The target was a DUF1990 family protein from Amnibacterium.

Target sequence: MTGVIRRAGWVEPERGLNYAAIGATSTEAVLSYPPEGFRPAQSHHRIGSGASRFELAGRELMTWGALRRAGVIVRDIAAEPGRPDSGRVDPVRGEPSGQRGGGTSRARFLEDGTPWVTPGMTATLVVGGPRAPEAPVKVVWVVDEPGRIGFAYGSRPGHPLQTEHLLLLEHADDDSVWLTCRSIARPAGNRWLPSAIAYGRRQRDAERRMLTALHPVHTA

Starting binder sequence: MSKEELIKKLEEIVKEALKKGGKITEEEFKEFFEFLKKMKKEHPELKDFFEQLQVDAYKLYEMKSKEKREELLYEMLDSFKRVARS

Backbone model:
């Protein structure tokens, strides 16, 4: 069972996000039928093979580690405040979350205290070096199933874009391990178009670095 | 069409989908997508609602579980009631 931030009541976007099409990256249909004004994108990257590769890369992904290895600064990680049980801690050791239907988001940590990605978790990303613009984000949905693990994050106010990014790791039947990056993006209403284009280039560079960091050739 | 007529139309669409176990064809998905584009022009104050509905349609199109499709469709009906009240 994946944890998805439940859509809030009508007329208001989910609090703490700067766009309304929350969860659009959950389907490849977004590539052909994007929300108005959004540019969709997808890439697939083979990062190795084997269950051990999948488990290690999954842990790196779900602890924000894959992004950090790509050169993305990840800071201010926090569970969503004001939700019931948002401060509760459940140990996670690579197993699916024990979410109940209709449940609330809960903070998850590894035994060493490292935060594990959960729905509603927020962070601040800095993409393209320490002087690049801050990009506040929120985790909008999570996949944690046999052979499939990942999450999508969406932009919060202050982000250069209105955007959602899925990072999905899959262990295929032929034993290969793949990272899928799927996104939608448009400039935030208060941002100049060349600034949005420059940010998009930094995102692509980070994706290439993530592939390099996760590929077993570099670890062998 | 008026807001009230729109909500009744959306309720009709969802109820018809429920009769079929929530399964929609690619053509039905495309028709709904175009309908939402048209309604955004007529009701720009509801654009966030329509964008959320578009995501619901993405999910319905991809869902393999009848049970999960029906759950989402009932959640959609509840959201329509909230829009009707405001």
């Amino acid at each position: 069972m994946t944890g998805v931030i439940r859509r809030a009541g009508w007329v208001e976007p989910e609090r703490g996000l700067n766009y309304a099409a929350i969860g659009a990256t959950s389907t490849e249909a977004v590539l052909s039928y994007p929300p108005e004004g959004f540019r969709p994108a997808q890439s697939h990257h083979r990062i190795g093979s084997g269950a051990s590769r999948f488990e290690l890369a999954g842990r790196e992904l779900m602890t924000w580690g894959a992004l950090r290895r790509a050169g993305v600064i990840v800071r201010d990680i926090a569970a969503e405040p004001g939700r019931p049980d948002s401060g509760r801690v459940d140990p996670v050791r690579g197993e699916p979350s024990g979410q109940r239907g209709g449940g609330t988001s809960r903070a998850r940590f590894l035994e060493d205290g490292t935060p594990w990605v959960t729905p509603g978790m927020t962070a601040t990303l800095v993409v393209g070096g320490p002087r690049a613009p801050e990009a506040p984000v929120k985790v909008v949905w999570v996949v944690d199933e046999p052979g499939r693990i990942g999450f999508a994050y969406g932009s919060r106010p202050g982000h250069p874009l209105q955007t959602e990014h899925l990072l999905l790791l899959e262990h295929a039947d032929d034993d290969s391990v793949w990272l899928t990056c799927r996104s939608i993006a448009r400039p935030a209403g208060n941002r100049w178009l060349p600034s949005a284009i420059a940010y998009g280039r930094r995102q692509r560079d980070a994706e290439r670095r993530m592939l390099t960091a996760l590929h077993p050739v570099h670890t062998a | 069409m008026s807001k009230e007529e729109l909500i009744k139309k959306l309720e009709e669409i969802v109820k018809e989908a429920l009769k079929k176990g929530g399964k929609i064809t690619e053509e039905e998905f495309k028709e709904f997508f175009e309908f939402l584009k048209k309604m955004k022009k007529e009701h720009p104050e509801l654009k966030d609602f329509f964008e959320q509905l578009q995501v619901d349609a993405y999910k319905l199109y991809e869902m393999k579980s009848k049970e999960k499709r029906e759950e989402l469709l009932y959640e959609m009906l509840d959201s329509f009631k909230r829009v009707a009240r405001s």

All structures and binding effects described here were predicted by computation, and none was measured.

## Mutant 1: Val83Ile

Modeling suggested that, upon Val83Ile, the binder retained about the same affinity for the target. In the binder's fourth helix, valine and isoleucine both rested against target Trp10, so the extra carbon apparently added little. The starting design remained the incumbent, the best design so far and the parent of the next mutant.

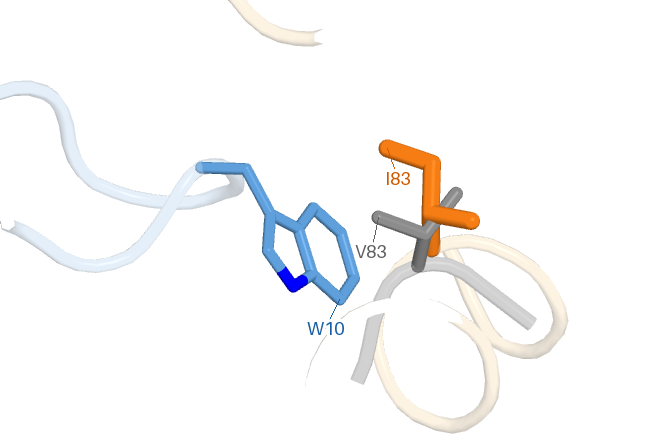
Val83Ile beside target Trp10, with the old side chain gray, the new one orange and target residues blue. Dashes in these pictures mark polar contacts in a single prediction; only those that persist from model to model count as bonds in the text.

## Mutant 2: Gln52Leu/Glu62Leu

Introducing Gln52Leu/Glu62Leu sharply decreased the predicted affinity. In the binder's third helix, Gln52 had touched target Arg7 and shared a backbone hydrogen bond with it, while Glu62 had hydrogen-bonded to target Thr27. Leucine side chains cannot form hydrogen bonds, which may have mattered, but the mutant could not be placed reliably and neither edit was tested alone.

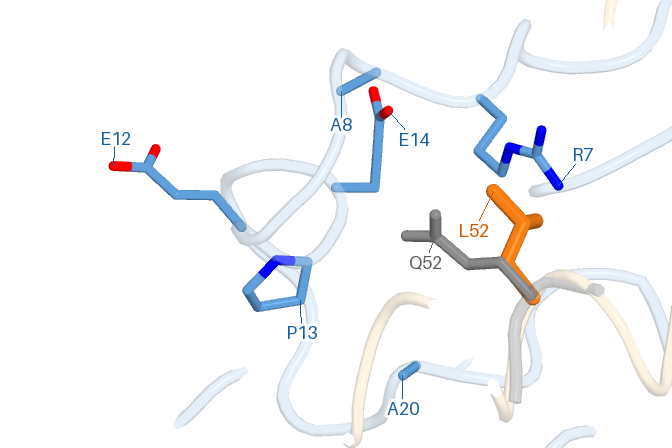
Gln52Leu, overlaid on the earlier design's pose, near target Arg7, Pro13 and Ala20.

## Mutant 3: Glu26Phe/Tyr58Phe

Binding-wise, the Glu26Phe/Tyr58Phe mutant was predicted to be severely impaired. Binder Tyr58 had lain against target Ala24, Thr27, Ala29, Val30 and Tyr33, and hydrogen-bonded to the Tyr33 backbone. Phenylalanine lacks the hydroxyl for that bond, a plausible reason why no dependable complex emerged. Replacing binder Glu26, which only grazed Tyr33 from the second helix, may also have contributed.

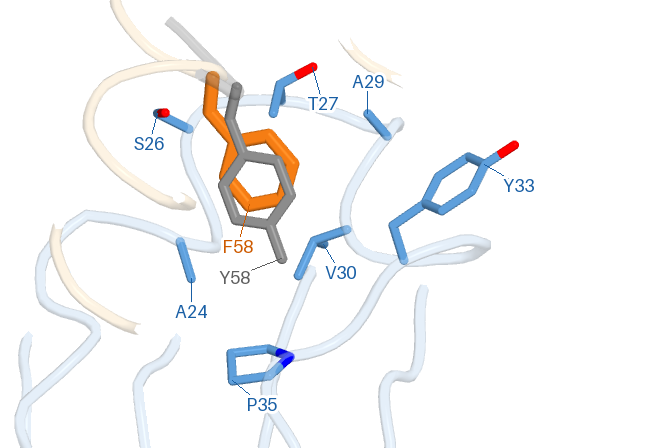
Tyr58Phe among target Ala24, Thr27, Ala29, Val30 and Tyr33.

## Mutant 4: Phe29Leu

For Phe29Leu, the computed verdict was weaker binding than the incumbent's. Phe29, in the binder's second helix, had leaned on target Tyr33, whereas leucine made no lasting contact. The binder also shifted, and its Leu46 lost touch with target Trp10. The smaller, nonaromatic side chain was probably a poorer partner for the tyrosine ring.

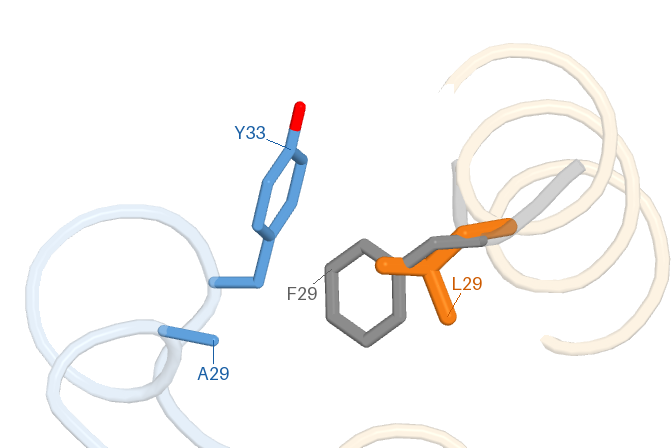
Phe29Leu near target Ala29 and Tyr33.

## Mutant 5: Leu53Asp/Ser86Lys

The Leu53Asp/Ser86Lys mutant's predicted affinity was far lower than the incumbent's. Binder Leu53 had only brushed target Arg7, while the terminal Ser86 had hydrogen-bonded to target Trp10. With the mutant's placement uncertain, the contacts did not settle the cause. One possibility is that a charged aspartate in place of leucine disturbed the binder's own helix packing.

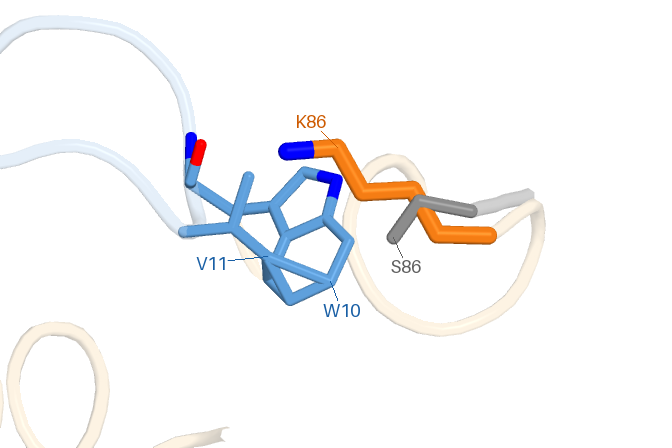
Ser86Lys, overlaid on the earlier design's pose, near target Trp10 and Val11.

## Mutant 6: Val55Ile/Asp56Trp

Versus the incumbent, Val55Ile/Asp56Trp was predicted to be a much weaker binder. In the third helix, binder Val55 had nestled against target Ala21, Ile22, Gly23 and Ala24, and binder Asp56 had formed a salt bridge with target Arg7. The edits added bulk and removed that charge pairing. Either could have accounted for the lack of a well-defined complex.

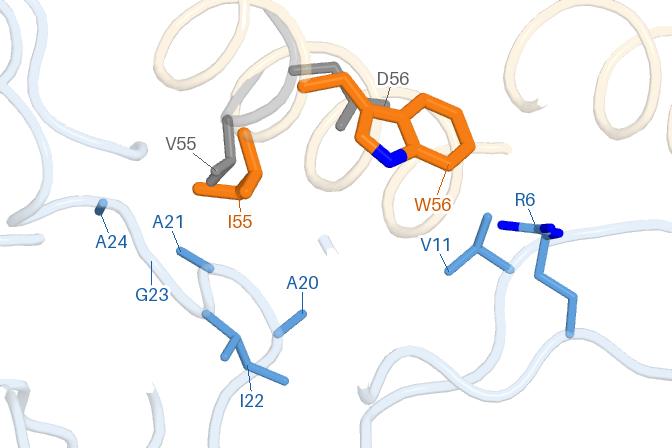
Val55Ile/Asp56Trp near target Arg6 and the stretch from Ala20 to Ala24.

## Mutant 7: Gln54Phe

Modeling suggested that, upon Gln54Phe, the binder lost much of its affinity. Binder Gln54, in the third helix, had hydrogen-bonded to the backbone of target Tyr33. Phenylalanine has no polar group to offer there, and the mutant found no convincing position on the target. This site appeared to need a hydrogen-bonding side chain.

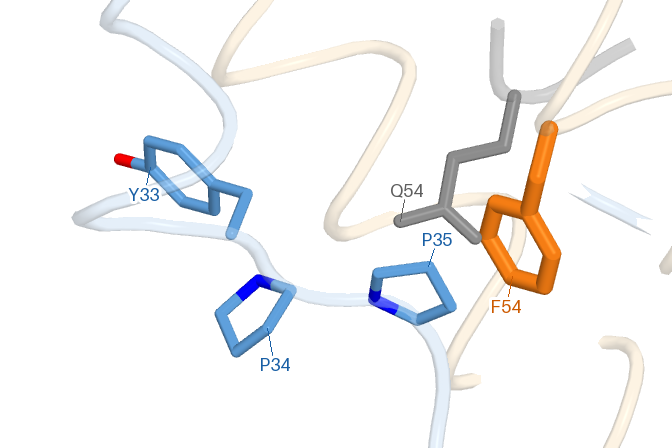
Gln54Phe beside target Tyr33, Pro34 and Pro35.

## Mutant 8: Glu51Ile

Introducing Glu51Ile greatly decreased the modeled affinity and left the binding arrangement unresolved. Glu51, in the binder's third helix, had rested against target Ala20. That contact alone did not explain so large a loss, although target Arg186 lay nearby and may have favored a negative charge.

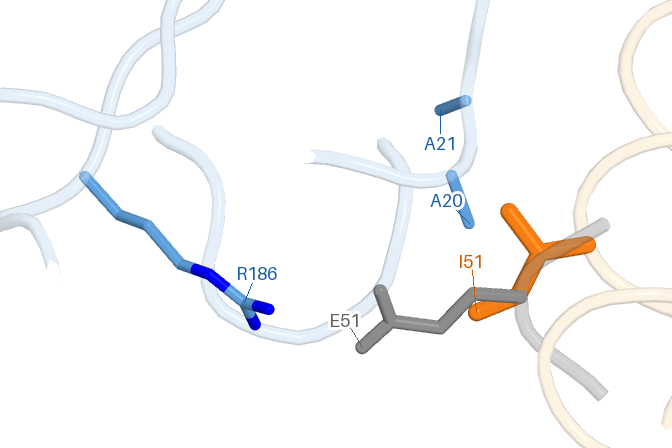
Glu51Ile near target Ala20, Ala21 and Arg186.

## Mutant 9: Ser86Val

In predicted binding, the Ser86Val mutant was essentially unchanged, and the incumbent stayed. Binder Ser86 had touched and hydrogen-bonded to target Trp10, while valine kept no consistent contact. The bond therefore seemed to contribute little, as is common at a mobile chain end.

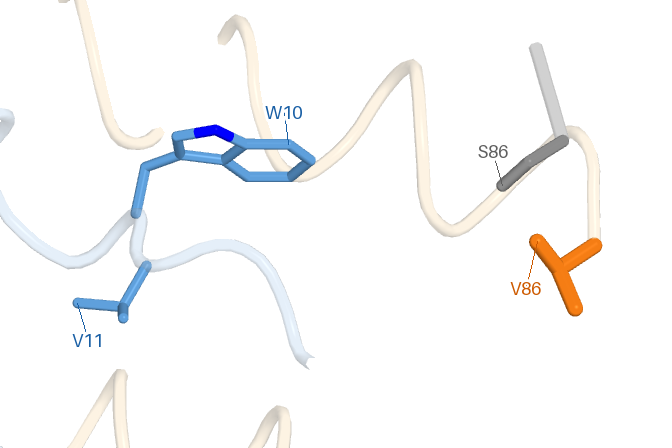
Ser86Val near target Trp10 and Val11.

## Mutant 10: Glu26Trp/Glu51Phe

For Glu26Trp/Glu51Phe, the prediction was greatly weakened binding. Large aromatic groups replaced binder Glu26, at the fringe of target Tyr33, and binder Glu51, against target Ala20. No trustworthy complex resulted. The loss matched the earlier removal of the acid at position 51, but the tryptophan's share could not be separated.

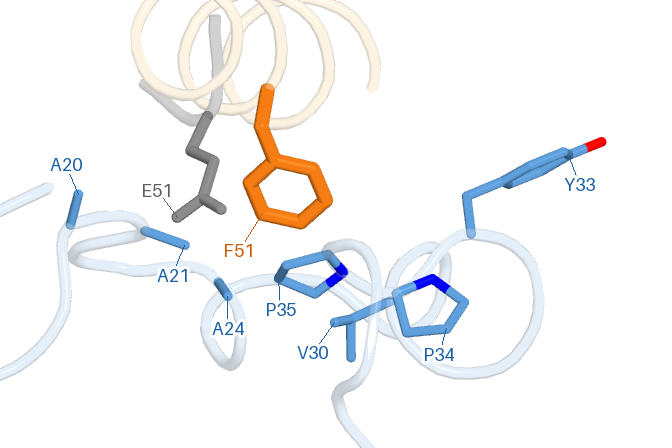
Glu51Phe with target Ala20, Ala21, Ala24, Val30 and Tyr33.

## Mutant 11: Val55Arg/Glu62Lys

Compared with the incumbent's, the Val55Arg/Glu62Lys mutant's computed affinity was much lower, and its placement was unclear. A long, charged arginine probably suited the close fit against target Ala21 to Ala24 poorly. Lysine also reversed the charge of binder Glu62, the hydrogen-bond partner of target Thr27, so either edit could have been responsible.

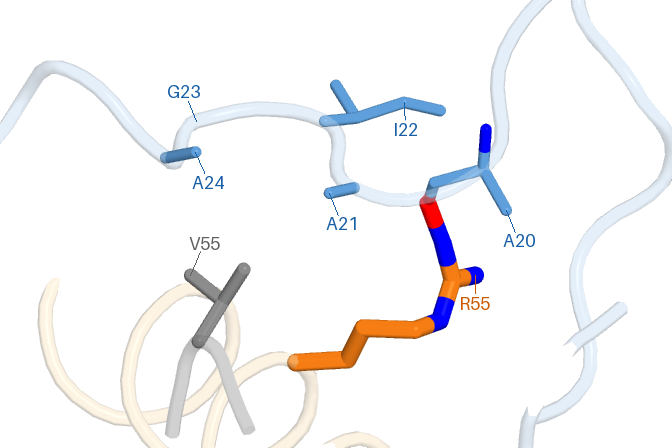
Val55Arg beside the target stretch from Ala20 to Ala24.

## Mutant 12: Asp48Glu/Arg82Leu

Versus the incumbent, Asp48Glu/Arg82Leu was predicted to be the weaker binder. Binder Glu48 kept the aspartate's contact with target Ala20 and also reached target Trp10. Binder Leu82 removed a positive charge near target Arg6 but made no stable contact. Meanwhile, binder Leu46 and Gln52 stopped resting against target Trp10 and Arg7, respectively. Relieving a charge repulsion was apparently not enough in this combination.

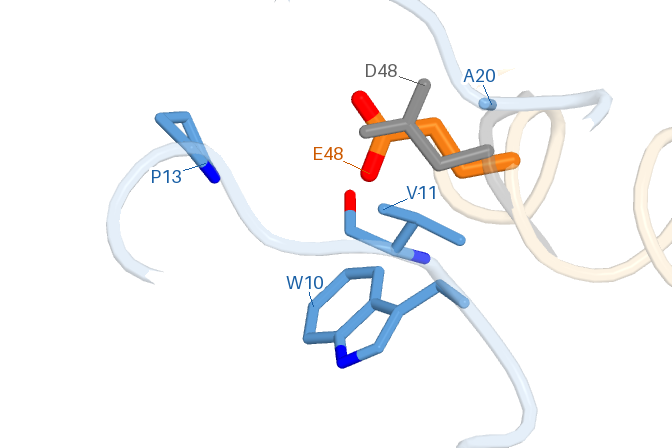
Asp48Glu near target Trp10, Val11, Pro13 and Ala20.

## Mutant 13: Asp56Leu/Val83Glu

Modeling suggested that, upon Asp56Leu/Val83Glu, the binder roughly retained its affinity, so the incumbent stayed. Binder position 56 traded its salt bridge with target Arg7 for contact with target Trp10, which position 83 no longer held. The binder shifted, losing the contacts of its Leu46 with Trp10 and its Gln52 with Arg7. The salt bridge thus seemed dispensable here, perhaps because leucine compensated.

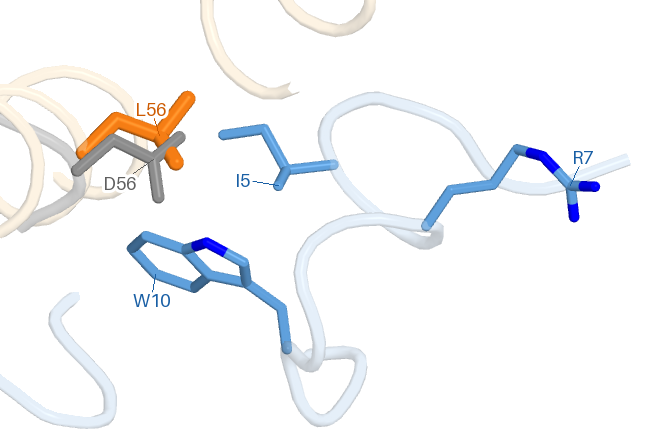
Asp56Leu near target Ile5, Arg7 and Trp10.

## Mutant 14: Asp48Val

Introducing Asp48Val decreased the predicted affinity. Valine kept the contact with target Ala20 and added one with target Pro13, so the contacts did not explain the decline. Position 48 lies early in the binder's third helix, where aspartate is often stabilizing, and both replacements tried may have forfeited that benefit.

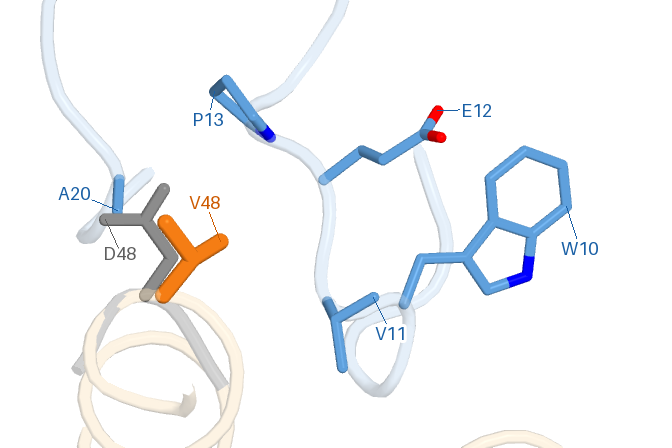
Asp48Val near target Trp10, Pro13 and Ala20.

## Mutant 15: Val55Tyr

Binding-wise, the Val55Tyr mutant was modeled as heavily impaired, with no reliable fit to the target. This time binder position 55 was changed alone. The target stretch from Ala21 to Ala24 probably left too little room for a ring, consistent with the losses in the paired mutants carrying isoleucine or arginine here.

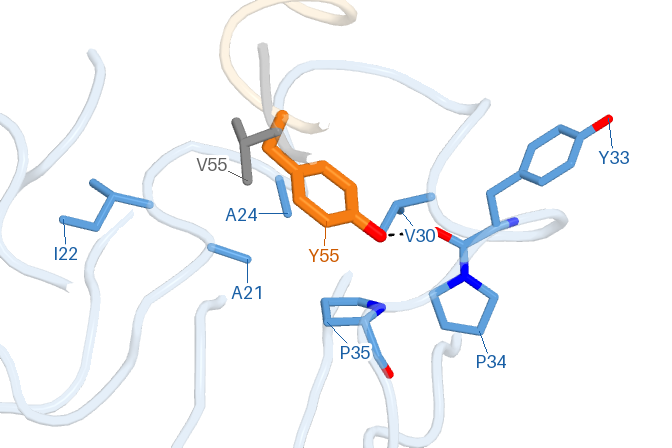
Val55Tyr among target Ala21, Ile22, Ala24, Val30 and Tyr33.

## Mutant 16: Gln54His/Lys59Phe

For Gln54His/Lys59Phe, the computed verdict was improved binding. Binder His54 preserved the hydrogen bond to the target Tyr33 backbone and added contact with target Pro35. Unlike phenylalanine at that position, histidine combines a ring with polar atoms. Binder Lys59 had only skimmed target Ser26, whereas Phe59 settled against Ser26 and target Met1.

Elsewhere, binder Phe29 gained contact with target Ala29, and binder Leu46 left target Trp10. Neither edit could be credited alone, and both were carried forward in the new incumbent.

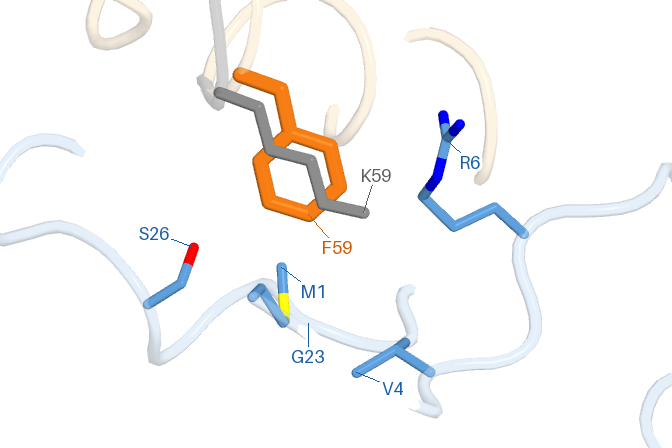
Lys59Phe near target Met1, Val4, Arg6, Gly23 and Ser26.

## Mutant 17: Lys37Arg/Glu51Ser

The Lys37Arg/Glu51Ser mutant's predicted affinity fell far below the new incumbent's, and its position on the target was uncertain. Binder Lys37 had made only glancing contact with target Glu36, and arginine kept its charge. Binder Glu51, however, had lain against target Ala20 and Ala21 and formed a salt bridge with target Arg186. Losing that acid was the likelier cause, as with isoleucine and phenylalanine, although serine was not tested alone.

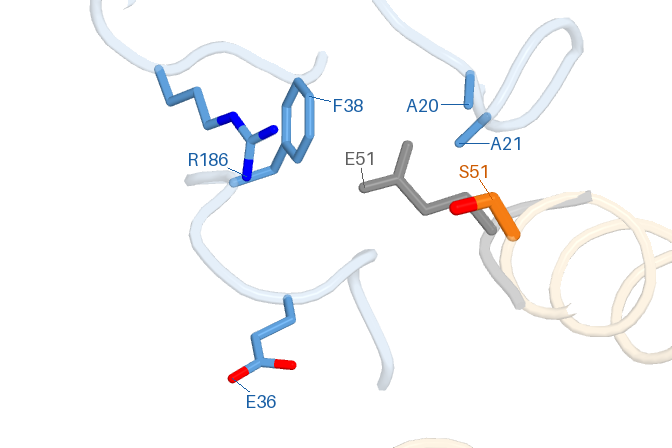
Glu51Ser near target Ala20, Ala21 and Arg186.

## Mutant 18: Tyr61Trp

Versus the incumbent, Tyr61Trp was predicted to be the stronger binder. Tyr61, in the binder's third helix, had made no sustained contact, but tryptophan's larger ring system reached target Ala29 and Tyr33. The binder shifted, and its Glu26 gained a hydrogen bond to Tyr33. Binder Phe29 left Ala29, and binder Glu62 lost its packing with target Thr27 while keeping the hydrogen bond. Fuller coverage around Tyr33 probably outweighed those losses, and the edit was kept.

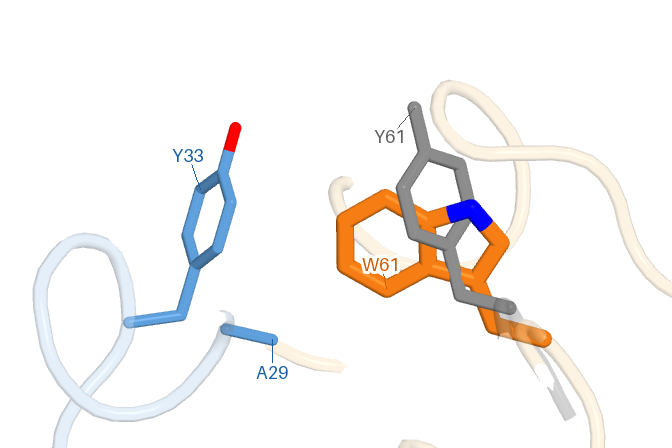
Tyr61Trp beside target Ala29 and Tyr33.

## The final design

The best design overall carried Gln54His/Lys59Phe/Tyr61Trp. It was predicted to bind far better than the starting design, with a confidently modeled interface.

Final binder sequence: MSKEELIKKLEEIVKEALKKGGKITEEEFKEFFEFLKKMKKEHPELKDFFEQLHVDAYFLWEMKSKEKREELLYEMLDSFKRVARS

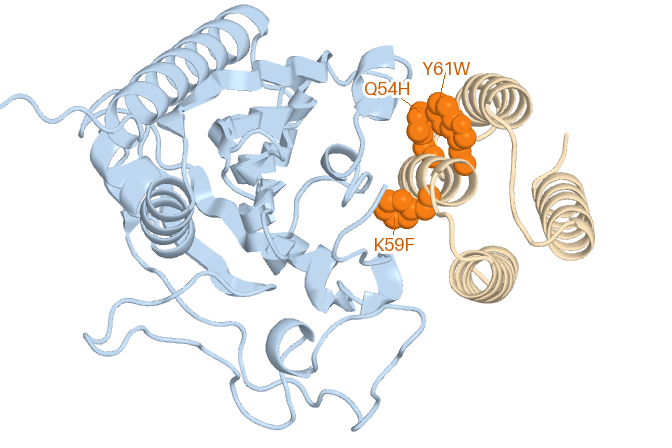
The final complex, with the target pale blue, the binder pale orange and the side chains that differ from the start as orange spheres.

## What this target wants from a binder

The predictions favored a binder that enclosed target Tyr33. Binder Phe29, Lys30, Phe33 and Trp61 packed around it, Glu26 hydrogen-bonded to it, and His54 and Tyr58 bonded to its backbone. This argued for aromatic side chains at 29 and 61, and for hydrogen-bonding ones at 54 and probably 58.

Along the binder's third helix, the models favored aspartate at 48, glutamate at 51 opposite target Arg186, and a compact valine at 55 against target Ala21, Gly23 and Ala24. Binder Phe59 ended up against target Ile5, and Glu62 hydrogen-bonded to target Thr27, though neither was tested alone. Binder Asp56, Leu72 and Glu75 engaged target Arg7. Contacts with target Trp10 seemed optional and were absent from the final interface.

The predictions disfavored bulk at binder position 55, loss of the acid at 51, a purely nonpolar ring at 54 and a smaller side chain at 29. They favored preserving the polar anchors while extending aromatic contact from positions that had scarcely reached the target.